Design review of a minibinder against bacterial GTP cyclohydrolase 1

A tyrosine on a strand marks this site on bacterial GTP cyclohydrolase 1, with nonpolar side chains nearby and arginines and glutamates on the neighboring helices. All structures and outcomes described here are model predictions, and none comes from an experiment.

The target sequence is: MIDHEKVEQAVRLLLEGIGEDVNREGLIDTPDRIARMYEEIYGGMEEDAGVHLMKTFTVESSEMVIEKDITFYSTCEHHLLPFYGKAHIAYIPDGKVVGLSKLARTVEVFARRLQLQEQLTGQIADALMEYMQPKGALVMVEAEHMCMTMRGIKKPGSQTVTLARRGVFETDPTLEERFFRMLGR

The starting binder, 63 residues long, is: GKRERLEDIRDMLRDAGGNNMAALMFIPQFLGTLRIRVDLDDDDEELADEIDALIDYVEERLS

Predicted complex (target, then binder):
Amino acid sequence: MIDHEKVEQAVRLLLEGIGEDVNREGLIDTPDRIARMYEEIYGGMEEDAGVHLMKTFTVESSEMVIEKDITFYSTCEHHLLPFYGKAHIAYIPDGKVVGLSKLARTVEVFARRLQLQEQLTGQIADALMEYMQPKGALVMVEAEHMCMTMRGIKKPGSQTVTLARRGVFETDPTLEERFFRMLGR
Amino acid sequence: GKRERLEDIRDMLRDAGGNNMAALMFIPQFLGTLRIRVDLDDDDEELADEIDALIDYVEERLS
């Protein structure tokens, strides 16, 4: 649980540290506002993906299921700066599927935390394996990192891509090839 | 609720002034996160449109 008062005081100290007058009209309410916004952007820290992924339907098909272009926003733990982009999720069912909104809700559980992109990618894949017991899962995340675009060292708009492979995706490369064909890549 | 969070973001933009790079760096994350939550939780087209308009405004300033 986020401690609103502690975040508010930390923001006040940050502003003082960079030489601002925290009591000036433009900043007097900023600590309180940031503390409220942190409740939203770090709201996944106490959430359990099982709430979404255990709501399954029984199916006989084992054809690949893909949800692509799931938008997400997250925070990189190295500089506390945002990274954001798209997650693409595939799995091979073994008797169970979930509603499509449940995959996006699972991304939100892990994205709304302090993160590393590879960790975010792996956590989504692990959650699918744990709660749905599919034959395999593949998660791809493509993201732009604000620390790279704002620092001026690298081209604005560059993307970092990470993959997590679980189950049959670890041993059958034709499934990964099919995934990319279904993405249109 | 989410409308109050949108007003918080509007107030931050107004109070921070036009050239505060630190505020402009985090506001896209705040707006994007809020926009996703509205889609998942509420299906409120009016609120979604208001957030989208503010996203467009912010993106124009950053380009």

That tyrosine is target Y73. At the start, the binder's second helix sets I36 against it, Q29 against target S74 and T75, and L40 and D41 against target R105. The first helix lies along target R33, R36 and M37. Each round edits the parent sequence, meaning the best design so far.

Round 1 makes P28->F, which is predicted to boost binding. The proline, in the binder's second helix, only grazes target Y73, whereas phenylalanine rests against target Y73, Y84 and M146. The ring probably helps by covering this aromatic and nonpolar patch, and removing a proline may also steady the helix. Although binder F26 loses touch with target L81 and P82, the edit is carried forward.

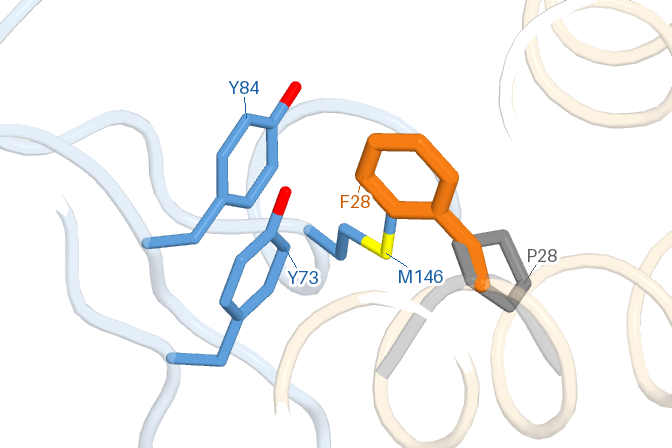
P28->F beside target Y73, Y84 and M146, with the old side chain in gray, the new one in orange and target residues in blue. These views use one predicted model apiece and draw its polar contacts as dashes; the description keeps to bonds found in a majority of the models.

In round 2, D15->E + Q29->Y + I36->R underperforms badly in silico, and the model cannot place the binder reliably. In the parent sequence, D15 forms a salt bridge with target R33, Q29 hydrogen-bonds to target T75 and the S74 backbone, and I36 lies against target T71, F72, Y73 and E108. Larger side chains at 29 and 36 may crowd the strand, but no single edit can be blamed.

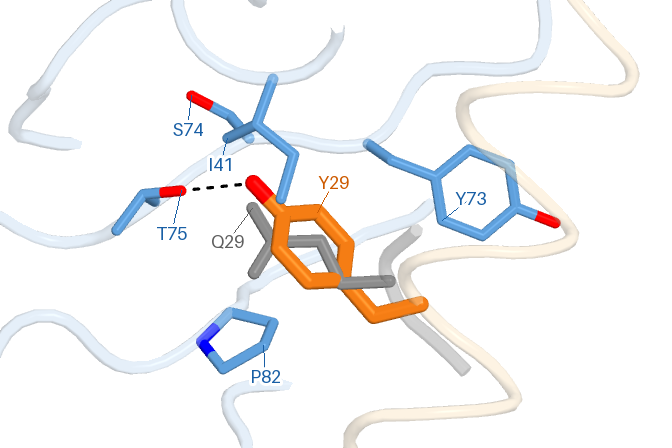
Q29->Y with target I41, Y73, S74, T75 and P82.

Round 3 tries F30->L + D41->L and is predicted to diminish binding. Leucine at binder position 30 still meets target M37 and I41 but no longer reaches E40. At binder position 41, a salt bridge with target R105 gives way to a glancing touch. Either the smaller packing surface or the lost charge pair could account for the decline, and both edits are dropped.

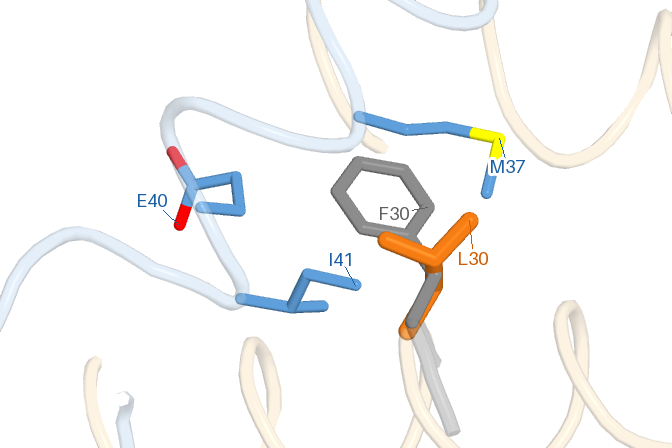
F30->L with target M37, E40 and I41.

For round 4, R5->M + I36->G + R37->K, predicted binding diminishes sharply. No dependable placement emerges, so only the old contacts offer clues. Binder R5 lies against target R36 and binder R37 against target R112, both despite matching charges. Glycine at 36 removes the side chain that covers target T71 through Y73 and tends to loosen a helix, making it a plausible but unproven cause.

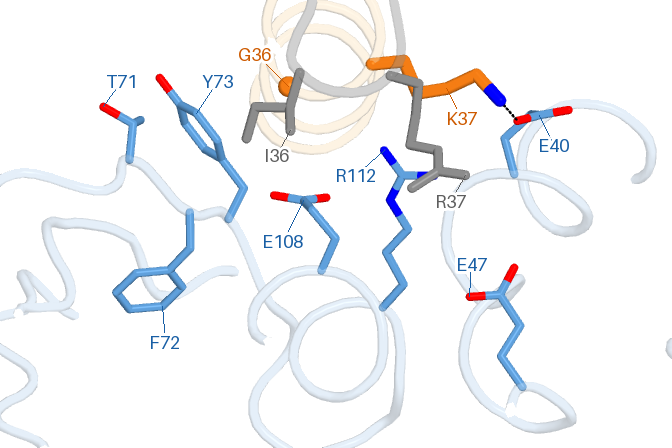
R37->K and I36->G near target T71, F72, Y73, E108 and R112.

Round 5, Q29->N + D41->L, underperforms the parent sequence in silico. The shorter asparagine keeps the hydrogen bond to target T75 and the contact with P82, but falls short of target I41 and the S74 backbone. Binder L41 again gives up the salt bridge to target R105. Both variants carrying D41->L fare worse, which hints that the bridge is useful, although neither tests it alone.

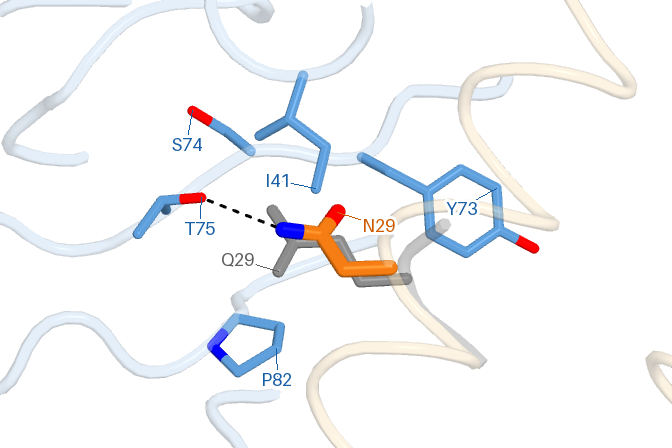
Q29->N with target I41, Y73, S74, T75 and P82.

G32->Q, the sole edit in round 6, is predicted to diminish binding greatly. Binder G32 just brushes target Y73, and with glutamine there the model finds no convincing arrangement of the complex. The likely reason is that the helix passes too close to the tyrosine to admit a long side chain. A light contact need not mean there is room to fill.

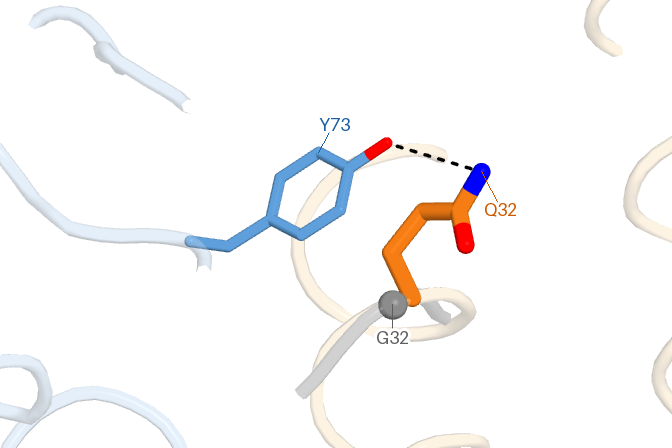
G32->Q beside target Y73.

Round 7 combines F28->Y + L40->E and underperforms by a wide margin in silico. Binder Y28 retains target Y73 and Y84 but loses M146. Binder E40 preserves the backbone hydrogen bond to target R105 while bringing a negative charge close to target E108, and binder I36 slips off target T71 and F72. Charge repulsion and a poorer fit for the more polar ring may both contribute.

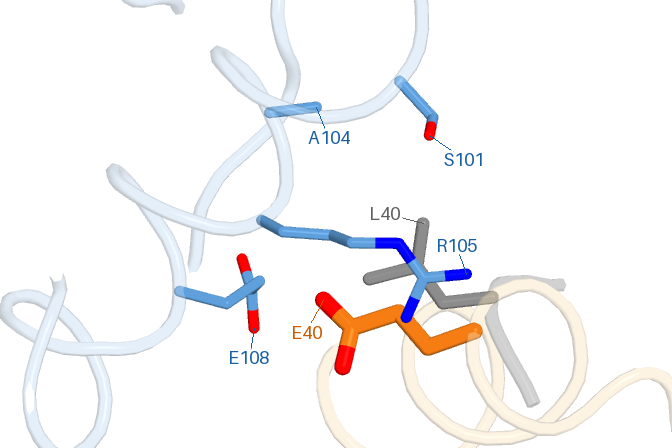
L40->E with target S101, A104, R105 and E108.

With F30->Y + I36->V, round 8 outperforms the parent sequence in silico. Binder Y30 keeps target M37 and E40 but lets go of I41, and binder V36 keeps target T71, Y73 and E108 but lets go of F72. These local losses do not explain the gain. The binder may sit a little better overall, since its R5 gains a hydrogen bond to the backbone of target R36 and its F26 regains target P82. Both edits are carried forward, with their separate effects unknown.

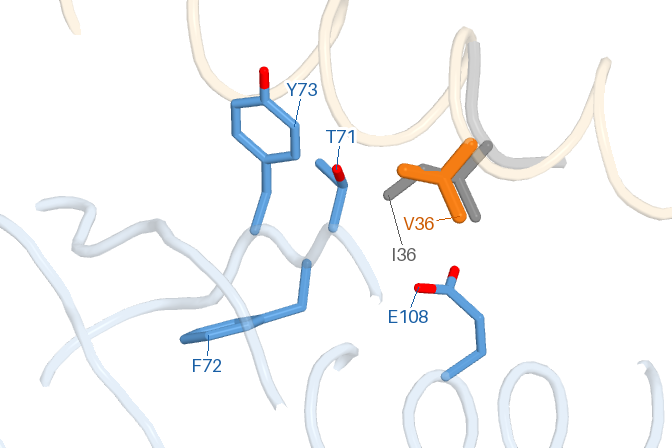
I36->V with target T71, F72, Y73 and E108.

Round 9 makes Q29->L and leaves predicted binding about unchanged. Leucine gives up the hydrogen bonds to target S74 and T75 and instead nestles against target I41, Y73, S74 and P82. Nonpolar packing apparently compensates, perhaps because a buried amide must shed water to make its bonds. The parent sequence keeps Q29.

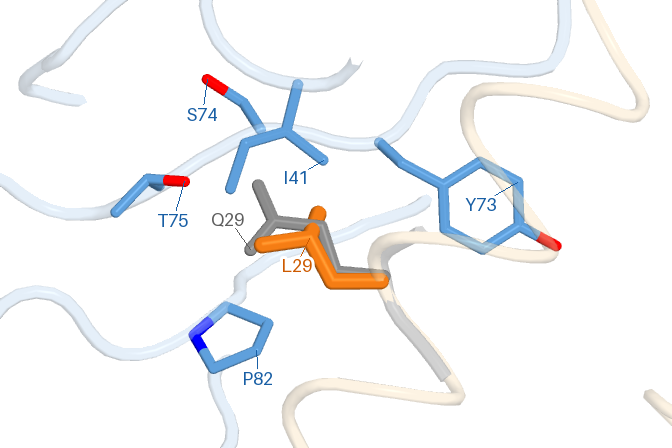
Q29->L with target I41, Y73, S74, T75 and P82.

In round 10, M21->R + L31->A + E59->K is predicted to boost binding. None of the old residues makes a lasting contact with the target. Afterward, binder R21 only skims target T149, binder K59 only skims target Y84, and binder A31 stays clear. The contacts do not explain this result, though a change in overall charge or in the binder's own packing is possible. All three edits join the parent sequence.

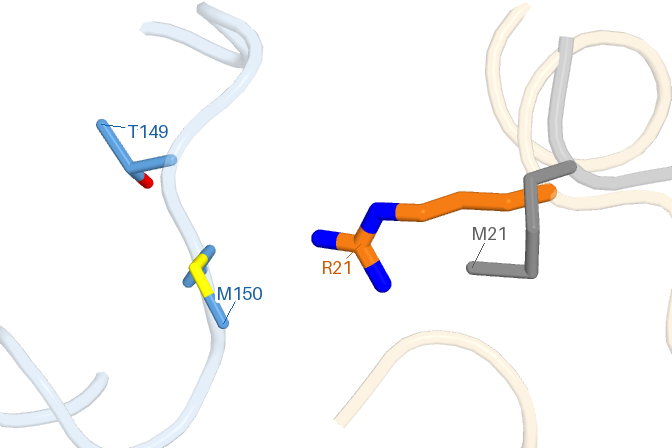
M21->R near target T149 and M150.

Round 11 brings F26->E + Q29->L + L54->E, which underperforms severely in silico. The model no longer settles on a binding position. Q29->L was about neutral alone in an earlier parent sequence, so suspicion falls on the glutamates. One replaces a ring that lies against nonpolar target M37, L81 and P82. The other replaces a third-helix leucine that makes no regular target contact but may support the binder's fold.

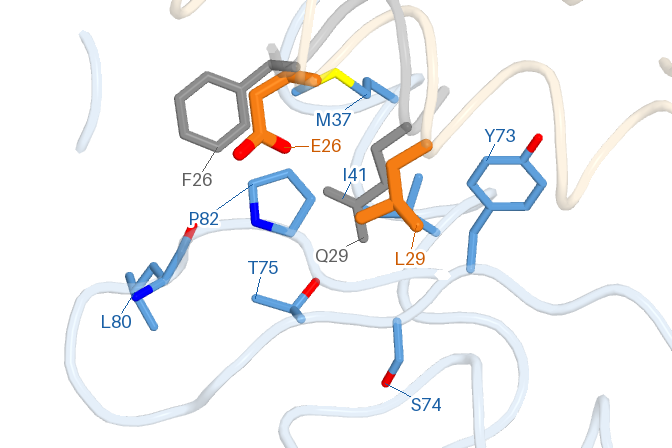
Q29->L and F26->E, with the variant laid onto the earlier design's pose, near target M37, I41, Y73, S74, T75, L80 and P82.

Round 12 tests L40->K alone, and predicted binding diminishes steeply. Lysine retains the packing and backbone hydrogen bond with target R105 but loses leucine's contact with target E108. Binder V36 also leaves target T71, and binder R37 moves its salt bridge from target E108 to target E40. The backbone bond is evidently not enough. This spot seems to suit a nonpolar side chain, and a positive charge may sit poorly beside target R105.

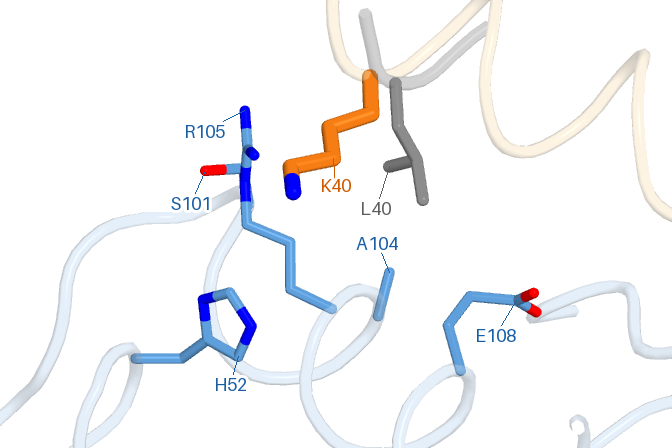
L40->K with target H52, S101, A104, R105 and E108.

F26->E + L54->E + E60->R, in round 13, strongly underperforms in silico. The binder shifts, its E26 holds none of the phenylalanine's contacts, and its R5 comes away from target R36. Binder E54 scarcely reaches target G99, while position 60 stays off the interface. The glutamate pair shared with round 11 again accompanies a large loss, but lost interface packing cannot be told apart from damage to the fold.

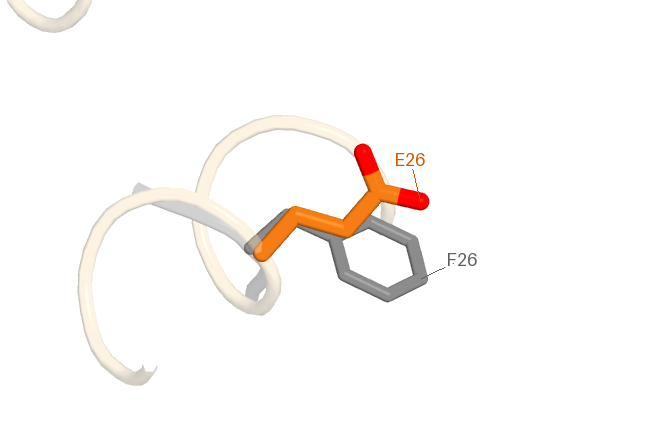
F26->E, with the old binder laid onto the new pose and no target residue close enough to draw.

Round 14 applies M25->A + L34->I + L40->H and is predicted to diminish binding. Binder A25 keeps target M146 and adds P82, and binder I34 makes firmer contact with target E40. Binder H40 holds on to target R105 but exchanges E108 for A104. The added contacts bring no net benefit, possibly because a polar ring is a poor substitute for leucine at 40, though the other edits could share the cost.

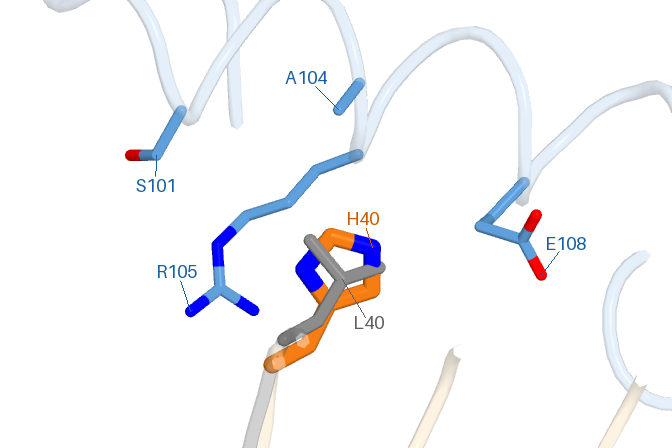
L40->H with target S101, A104, R105 and E108.

In round 15, V58->A performs about level with the parent sequence in silico and is not kept. Neither side chain engages the target from this third-helix position. Elsewhere, binder F26 trades target L81 and P82 for target I34, and binder R37 loses its salt bridge with target E108. Since this happens at no evident cost, losing that bridge is unlikely by itself to explain declines in other rounds.

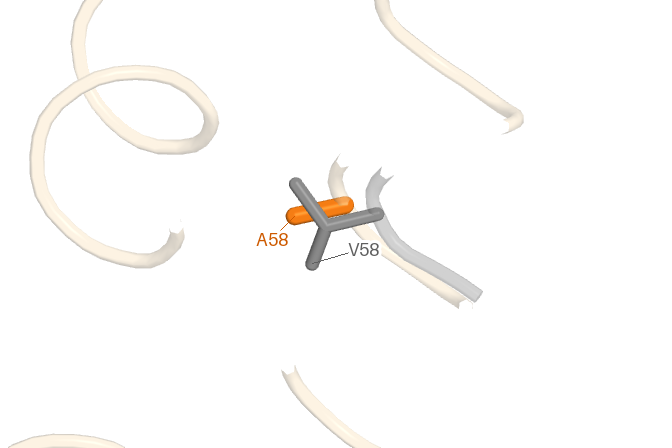
V58->A, with no target residue close enough to draw.

Round 16, R5->E + L40->P, is predicted to diminish binding drastically. Binder R5 forms salt bridges with target E39 and E40 and a hydrogen bond to the R36 backbone. Glutamate forfeits these and sets its negative charge beside target E40. Proline at binder position 40 loses the hold on target R105 and E108 and may distort the helix. Either edit offers a credible reason for the loss.

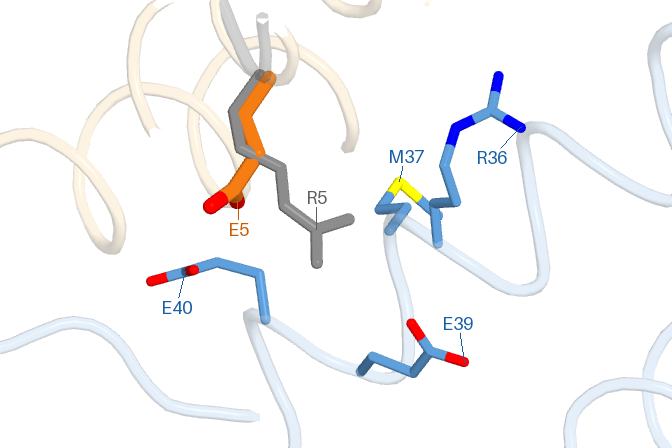
R5->E with target R36, M37, E39 and E40.

Round 17 introduces M25->L + F28->V + L40->M, and the variant underperforms heavily in silico. Binder L25 adds target M150 to its M146 contact, and binder M40 keeps leucine's partners while adding target A104. Binder V28, however, reaches only target Y84, leaving Y73 and M146. Losing the ring is the most natural explanation and agrees with round 1, although this variant does not isolate it.

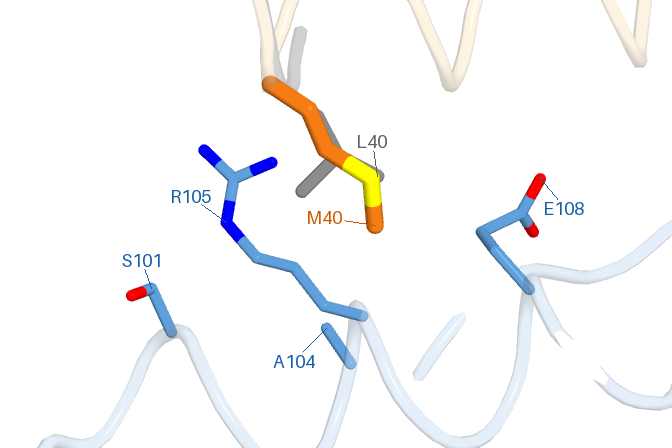
L40->M with target S101, A104, R105 and E108.

In round 18, G32->R + K59->E is predicted to diminish binding greatly, and the binder's placement becomes uncertain. In the parent sequence, G32 and K59 make only faint contact with target Y73 and Y84, respectively. Arginine at 32 probably crowds the tyrosine, as inferred for glutamine in round 6. Restoring the negative charge at 59 may add to the loss.

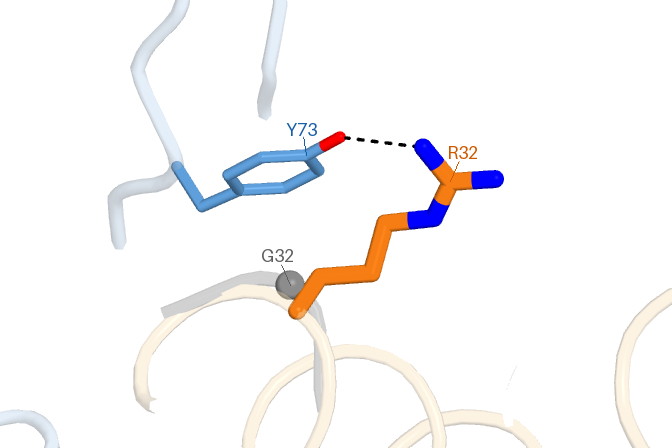
G32->R beside target Y73.

The best design overall is the one from round 10, which carries M21->R + P28->F + F30->Y + L31->A + I36->V + E59->K. It far outperforms the starting binder in silico, and its interface is predicted with confidence.

Its sequence is: GKRERLEDIRDMLRDAGGNNRAALMFIFQYAGTLRVRVDLDDDDEELADEIDALIDYVKERLS

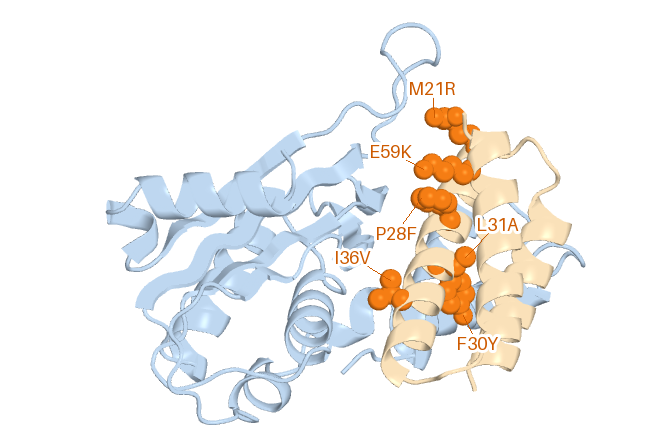
The whole final complex, with the target in pale blue, the binder in pale orange and side chains that differ from the start as orange spheres.

The predictions favor a binder whose second helix carries most of the interface. The clearest evidence supports phenylalanine at 28 against target Y73, Y84 and M146, glycine at 32 beside target Y73, and leucine at 40 against target R105 and E108. Position 29 accepts either glutamine, which hydrogen-bonds to target S74 and T75, or leucine, which packs in the same place. With less certainty, because the edits come in groups, the predictions favor a nonpolar ring at 26 near target P82, an aromatic residue at 30 over target M37, and a compact branched side chain at 36 on target T71 and Y73.

Around this core, the favored design pairs opposite charges: binder R5 with target E39 and E40, binder D8 with target R36, binder D15 with target R33, and binder D41 with target R105. Binder R21, A31 and K59 are favored as a set, for reasons the contacts leave open. The predictions argue against long side chains at 32 and lysine at 40. Combined edits also cast doubt on glutamate, histidine or proline at 40, valine at 28, glycine or arginine at 36, leucine at 41, replacing the arginine at 5, and glutamates at 26 and 54 together.